# Side-chain requirements of a minibinder against a Pseudomonas epimerase/dehydratase

The target is an NAD-dependent epimerase/dehydratase family protein from Pseudomonas.

Target sequence: MRILLVGAGGFIGRHLLTALQAGGHEVVATSRSGRGVELPGVTWRALDLAALADDPAAFAWPEQVELLINAAGLLDTDAEHLDRVQHRGTRALFDLAAKWPVKVIHISALGAGSQRDVPFLASKAIADEHLLELGVPAVVLRPSLVLGQGSASGAWLGRLSVWPLAPLLD

Starting minibinder: MLFGSSNFVLILEVDRIYFFRPDNPGQPSVVIEKDGGKYSLRAGGDEESEKKFDSLDELIAYVKTSPDFSDDEKEVIVSAAKFLFA

Computed backbone of the complex, before any changes:
Amino acid sequence: MRILLVGAGGFIGRHLLTALQAGGHEVVATSRSGRGVELPGVTWRALDLAALADDPAAFAWPEQVELLINAAGLLDTDAEHLDRVQHRGTRALFDLAAKWPVKVIHISALGAGSQRDVPFLASKAIADEHLLELGVPAVVLRPSLVLGQGSASGAWLGRLSVWPLAPLLD
Amino acid sequence: MLFGSSNFVLILEVDRIYFFRPDNPGQPSVVIEKDGGKYSLRAGGDEESEKKFDSLDELIAYVKTSPDFSDDEKEVIVSAAKFLFA
Repeated sequence: MRILLVGAGGFIGRHLLTALQAGGHEVVATSRSGRGVELPGVTWRALDLAALADDPAAFAWPEQVELLINAAGLLDTDAEHLDRVQHRGTRALFDLAAKWPVKVIHISALGAGSQRDVPFLASKAIADEHLLELGVPAVVLRPSLVLGQGSASGAWLGRLSVWPLAPLLD
Repeated sequence: MLFGSSNFVLILEVDRIYFFRPDNPGQPSVVIEKDGGKYSLRAGGDEESEKKFDSLDELIAYVKTSPDFSDDEKEVIVSAAKFLFA
């Protein structure tokens, strides 16, 4: 399967990349810089969701993508930055994907549906709702974030529950 | 398979699955929840339609025989429940 993995350089994205490669998939992986770990079957591209929010042409959609996985996330307390990346940029990504015959897996977060007073969760929830409204073949995953002791408050907020991703890709 | 031939769009949480039909993205058509080793299923917006099951197998058997779902919907509901709870 040819898969576009957005946010492949992040914590969740790196775990997904390993699982997708172990499954023998061809991966177009993105990060803001277009750089990441060099692996067989992985092609890196630059994608900045903040830039995509302003200009949908900022990213050239790869040919023959069958599945978009959006693992992009931003651990930030700045509500405007969260809105730009996790809401408006993510919305633009889904609008772009909807022009193609692709399926979407979107990594959101537990609490996105109910805790709108937390900017991180609010921006996730709005993007989740947009994906529902688009009506494309989609699965939204809201994994739990397990808080642990860490170095910086934003840097230690998340620890995902284990999700078996292999059945999603069959 | 979660992307079966049905029109559902799914939200998967830790212990809960929402199924949305594309023509009503504001309200889930089916909600499945696991609580304390037991399962519940609510079809539509009516809380009084809630059904409870002592096992995943009983929930699956109920879905497979229910007149409330098309065959395509049954396939997606069963696949999602197995994916999250099996």

Every structure and outcome described here is a computational prediction, and binding has not been measured.

## The first strand and its surroundings

Trial 1 makes the swap V14P in the loop after the binder's first strand, where valine only grazes target L110, R142 and S144. Predicted binding is stronger, and this variant becomes the parent, the design on which further swaps are made. P14 settles against target L110. Proline restricts the backbone and may hold the end of the strand in a suitable shape.

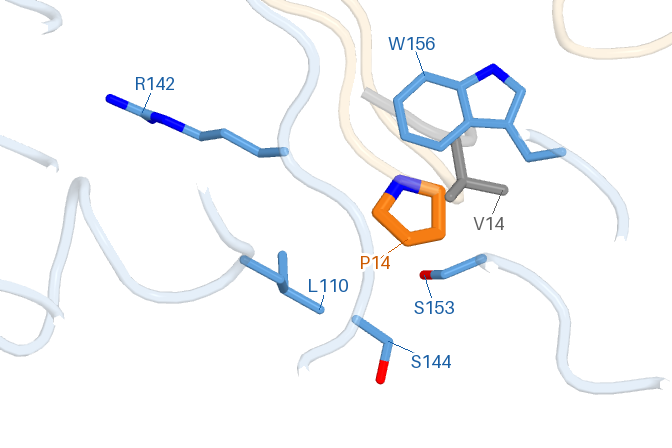
V14P near target L110, R142 and S144, with the old side chain in gray, the new one in orange and target residues in blue. Dashes in these pictures mark polar contacts in a single prediction; the discussion ignores those that don't recur across predictions.

Trial 2 combines L10V with F83L. Binder L10, in the first strand, forms backbone hydrogen bonds with target A138 and V140 and rests on V139. Binder F83, in the second helix, lies against target W156, L160 and W163 and makes a backbone hydrogen bond to R159. The modelled interface deteriorates, so the parent is kept. V10 retains the hydrogen bonds but loses target V139, while L83 touches target W163 and L168. Both side chains offer less nonpolar surface, and either could be responsible.

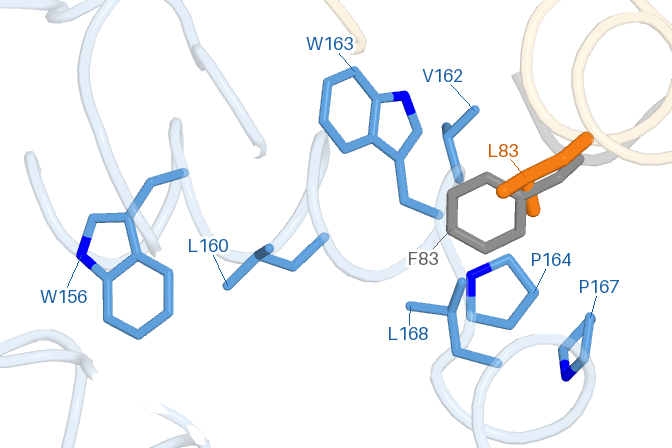
F83L among target residues including W156, L160, W163 and L168.

Trial 3 introduces G4P in the binder's N-terminal loop, where glycine has no lasting contact with the target. The calculation disfavors the swap, and it is dropped. Proline finds no steady partner either, so contacts do not explain the result; the loop may need a conformation that proline cannot adopt.

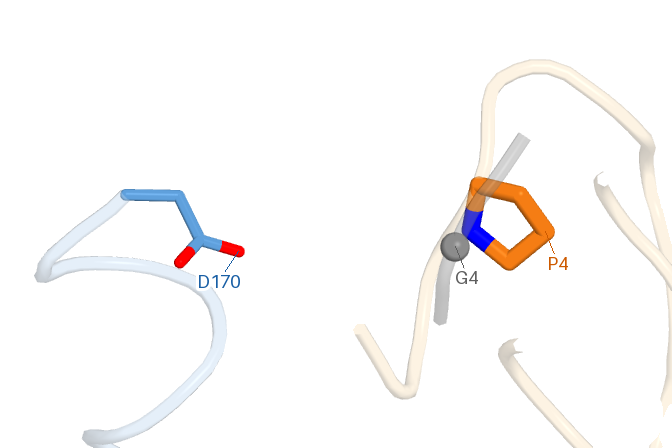
G4P shown with target D170.

Trial 4 pairs F8L with F20M. Binder F8, just before the first strand, brushes target A138, and binder F20, in the second strand, leans on target L132. Predicted binding is much weaker, and neither swap is retained. L8 gains a backbone hydrogen bond with target A138 and M20 still meets L132, leaving the decline unexplained by contacts. The loss of either aromatic ring might matter.

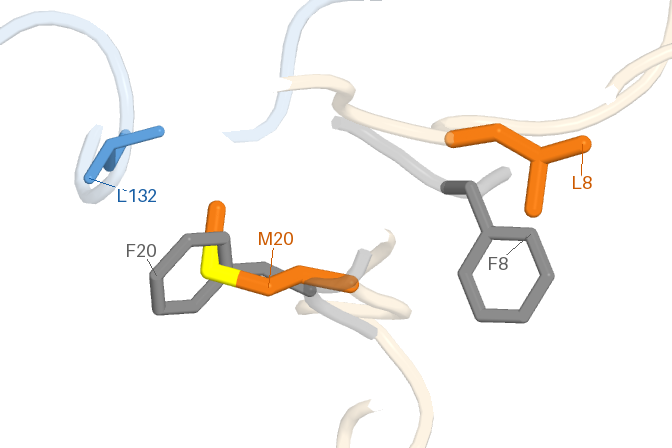
F8L and F20M shown with target L132.

Trial 5 tests L10V alone, replacing the leucine that pairs with target A138 and V140 and touches V139. The modelled interface deteriorates, and the parent stands. The backbone bonds survive, but the V139 contact disappears. Valine generally suits strands, yet it may be too short here. Because this swap is unfavorable by itself, trial 2 cannot establish a separate cost for F83L.

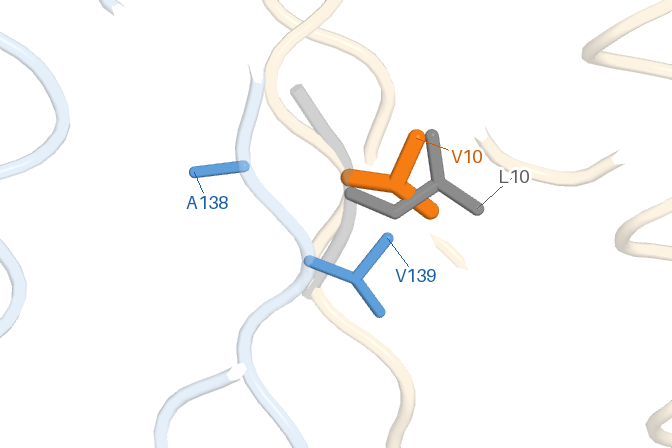
L10V beside target A138 and V139.

## The N-terminal loop and the strand pairing

Trial 6 makes F3Y in the N-terminal loop, where phenylalanine nestles among target L67, K103, V104, I105, P137, A138, V139 and L168. Predicted binding is weaker, and the swap is discarded. Y3 holds no steady contact with the target. A plausible reason is that this largely nonpolar site poorly compensates for burying a hydroxyl group.

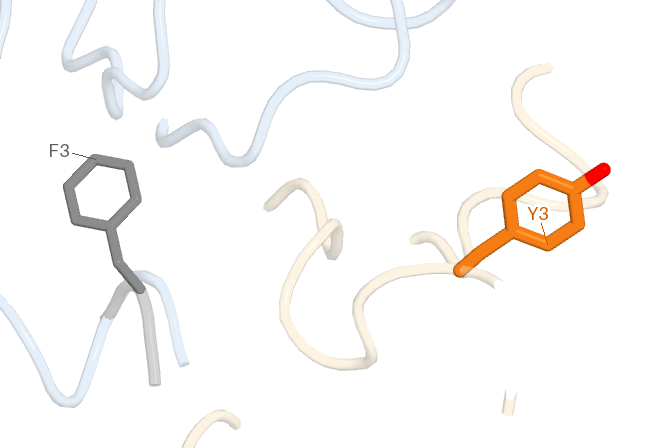
F3Y with the old binder overlaid on the new pose, where no target residue is near enough to draw.

Trial 7 places L10F at the strand position that bonds to target A138 and V140 and rests on V139. Predicted binding is essentially unchanged, and the parent keeps leucine. Like valine, phenylalanine preserves the backbone bonds and loses the V139 contact, so that loss alone cannot explain trial 5. The position may simply prefer a larger hydrophobic residue without branching next to the backbone.

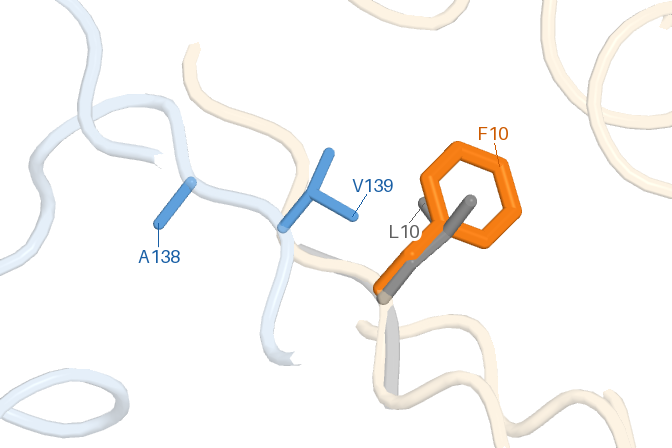
L10F beside target A138 and V139.

Trial 8 introduces E13V in the first strand, where glutamate lies against target L110 and R142 and forms a salt bridge with the arginine. The calculation strongly disfavors the swap, which is not kept. The variant cannot be placed reliably on the target, so its contacts are unknown. Valine removes both charge and reach, suggesting that the salt bridge helps fix the strand in position.

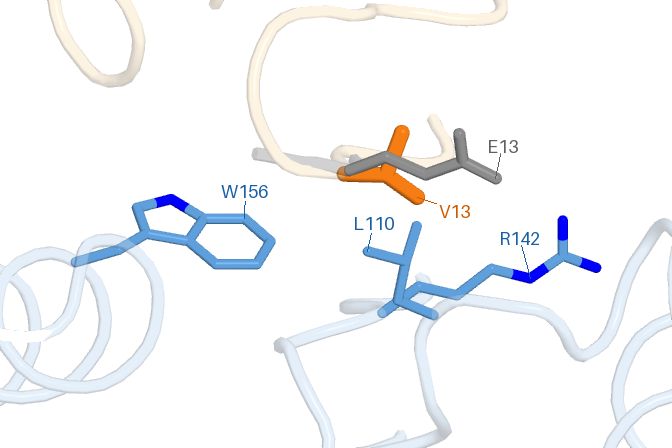
E13V overlaid on the parent's pose, with target L110, R142 and W156.

Trial 9 joins L10D to F20L, altering the leucine that lies along target A138, V139 and V140 and the ring that touches target L132. Predicted binding is far weaker, and the parent remains. No dependable binding arrangement emerges. Aspartate is a poor strand former and would bring charge to a nonpolar surface, although the missing ring at binder position 20 may also contribute.

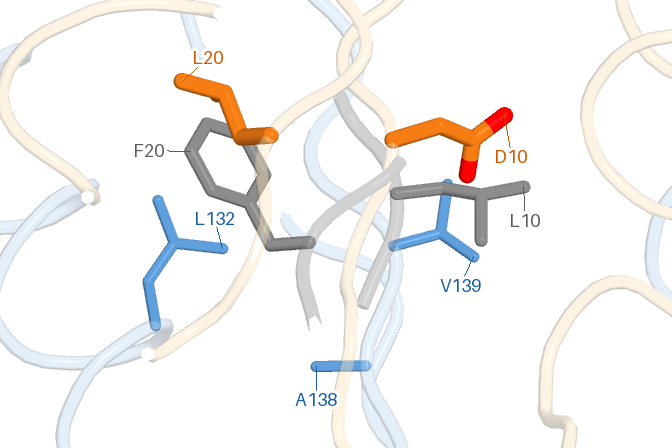
L10D and F20L with target L132, A138 and V139.

Trial 10 combines G4Y with I11Q. Binder G4 has no stable target partner, whereas I11, in the first strand, contacts target L132, V140 and R142. The pair is heavily disfavored by the calculation and is set aside. The binder's placement is again uncertain. A polar glutamine could disrupt the strand's hydrophobic packing, but replacing G4 was also unfavorable in trial 3, and the effects cannot be separated.

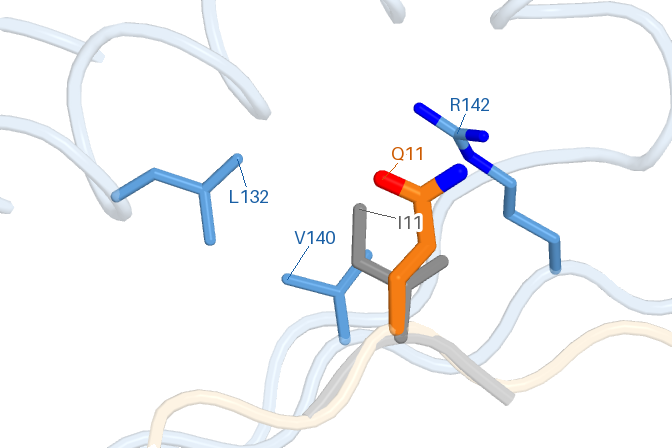
I11Q overlaid on the parent's pose, with target L132, V140 and R142.

## The second helix and the flanks of the interface

Trial 11 makes F83K, replacing the helix residue that meets target W156, L160 and W163 and hydrogen bonds to R159. The modelled interface deteriorates, and phenylalanine stays. K83 touches target P167 instead, and binder F3 loses its contact with target L168. A flexible, charged side chain is probably a poor substitute for a ring on this tryptophan-rich patch.

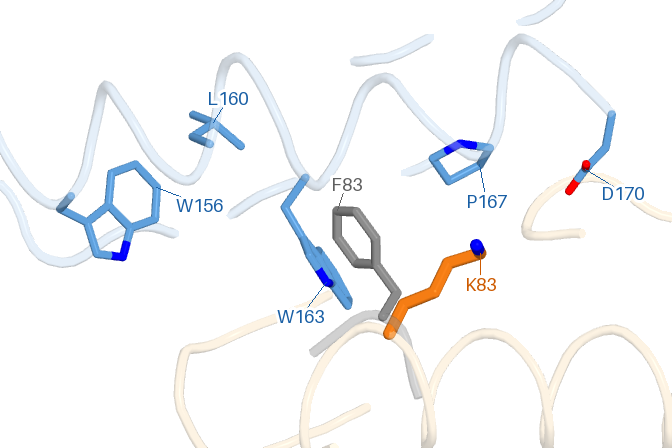
F83K among target residues including W156, L160, W163 and P167.

Trial 12 pairs F8N with F20Y, changing the loop residue that skims target A138 and the second-strand residue that rests on target L132. Predicted binding is stronger, and both swaps join V14P in a new parent. N8 forms a backbone hydrogen bond with target A138, Y20 stays on L132, and binder F83 gains contact with target L168. The same hydrogen bond appeared in trial 4, so it is not sufficient by itself. A polar residue at position 8 and a ring at position 20 may suit these sites, but neither swap is tested alone.

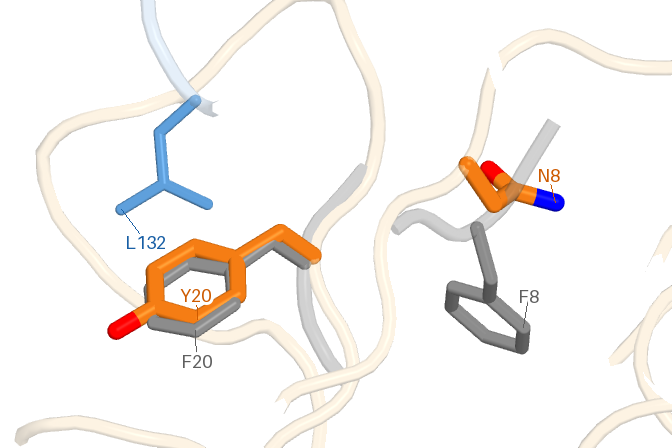
F8N and F20Y shown with target L132.

Trial 13 introduces S6N in the N-terminal loop, where serine lightly touches target P137. The calculation is essentially indifferent, and the parent is retained. N6 makes similarly faint contact, while binder F3 picks up target V104. Exchanging small polar residues at so peripheral a site probably matters little.

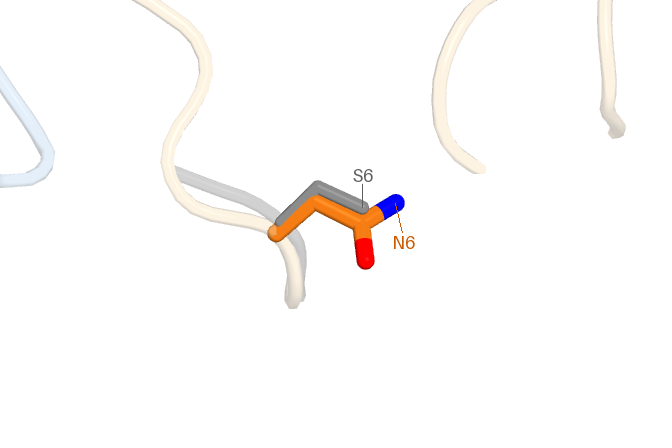
S6N, with no target residue close enough to draw.

Trial 14 applies F3Y to the current parent, whose F3 contacts target K103, I105, P137, A138 and V139. Predicted binding is weaker, and the swap is rejected. This time tyrosine stays in the site, losing only A138. Elsewhere, binder L2 and F83 lose target L168 and binder L84 loses target W163, although F83 gains target R159. Together with trial 6, this suggests that the hydroxyl is hard to accommodate whether or not the ring stays seated.

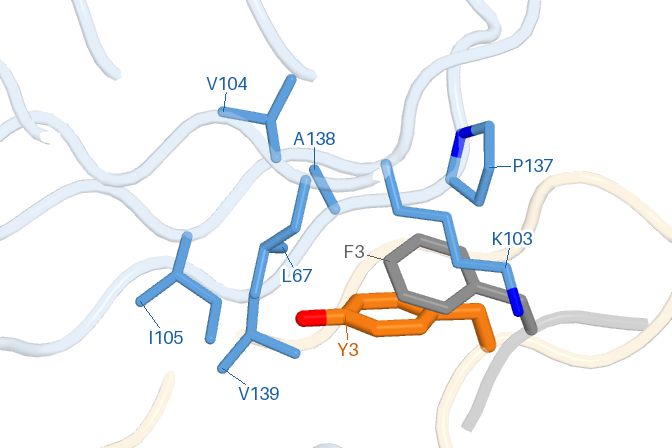
F3Y among target residues including K103, I105, P137, A138 and V139.

Trial 15 combines P25K with L84I. Binder P25, in a loop, sits against target L132 and E133, and binder L84, in the second helix, touches target W163. The modelled interface is about as good as before, and neither swap is adopted. K25 has no steady contact, and I84 only brushes target W156. Binder I11 loses target L132, while binder N7 gains target V136. The lost contacts may be secondary, or the gain may offset them.

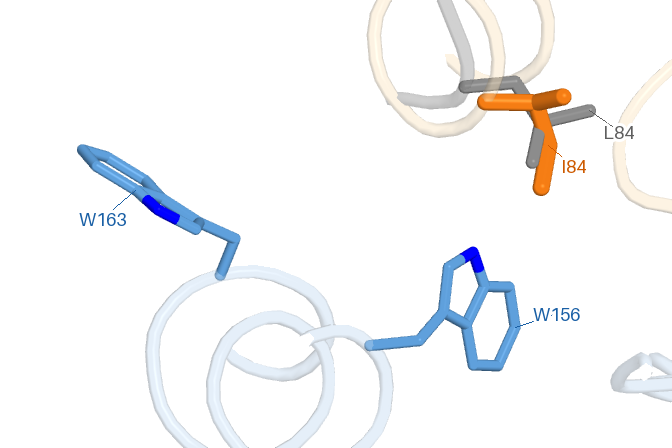
L84I beside target W156 and W163.

## What the target asks of a binder

The best design is the parent from trial 12, carrying F8N, V14P and F20Y. Its interface is modelled with confidence, and its predicted binding is much stronger than that of the starting design.

Final sequence: MLFGSSNNVLILEPDRIYFYRPDNPGQPSVVIEKDGGKYSLRAGGDEESEKKFDSLDELIAYVKTSPDFSDDEKEVIVSAAKFLFA

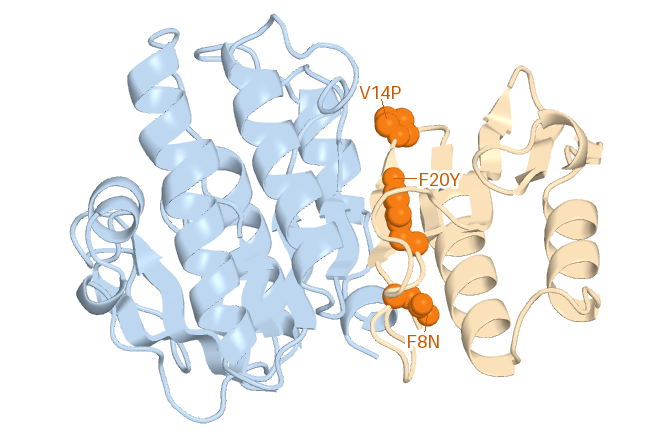
The final complex, with the target in pale blue, the binder in pale orange and side chains that differ from the start as orange spheres.

The predictions favor a binder strand whose L10 and L12 pair through the backbone with target A138, V140 and R142. Along it, they favor leucine or phenylalanine at position 10, probably a hydrophobic residue at 11, glutamate at 13 opposite target R142, and proline at 14 against target L110. Two binder phenylalanines support this core, F3 in the site around target I105 and V139, and F83 beside target W163. Binder N8 and Y20 are favored as a pair, while positions 6, 25 and 84 tolerate the swaps tried.

The calculation argues against tyrosine at binder position 3, proline at 4, valine at 10 or 13, and lysine at 83. Aspartate at 10, glutamine at 11 and nonaromatic residues at 20 are also suspect, though they appear only in combined swaps.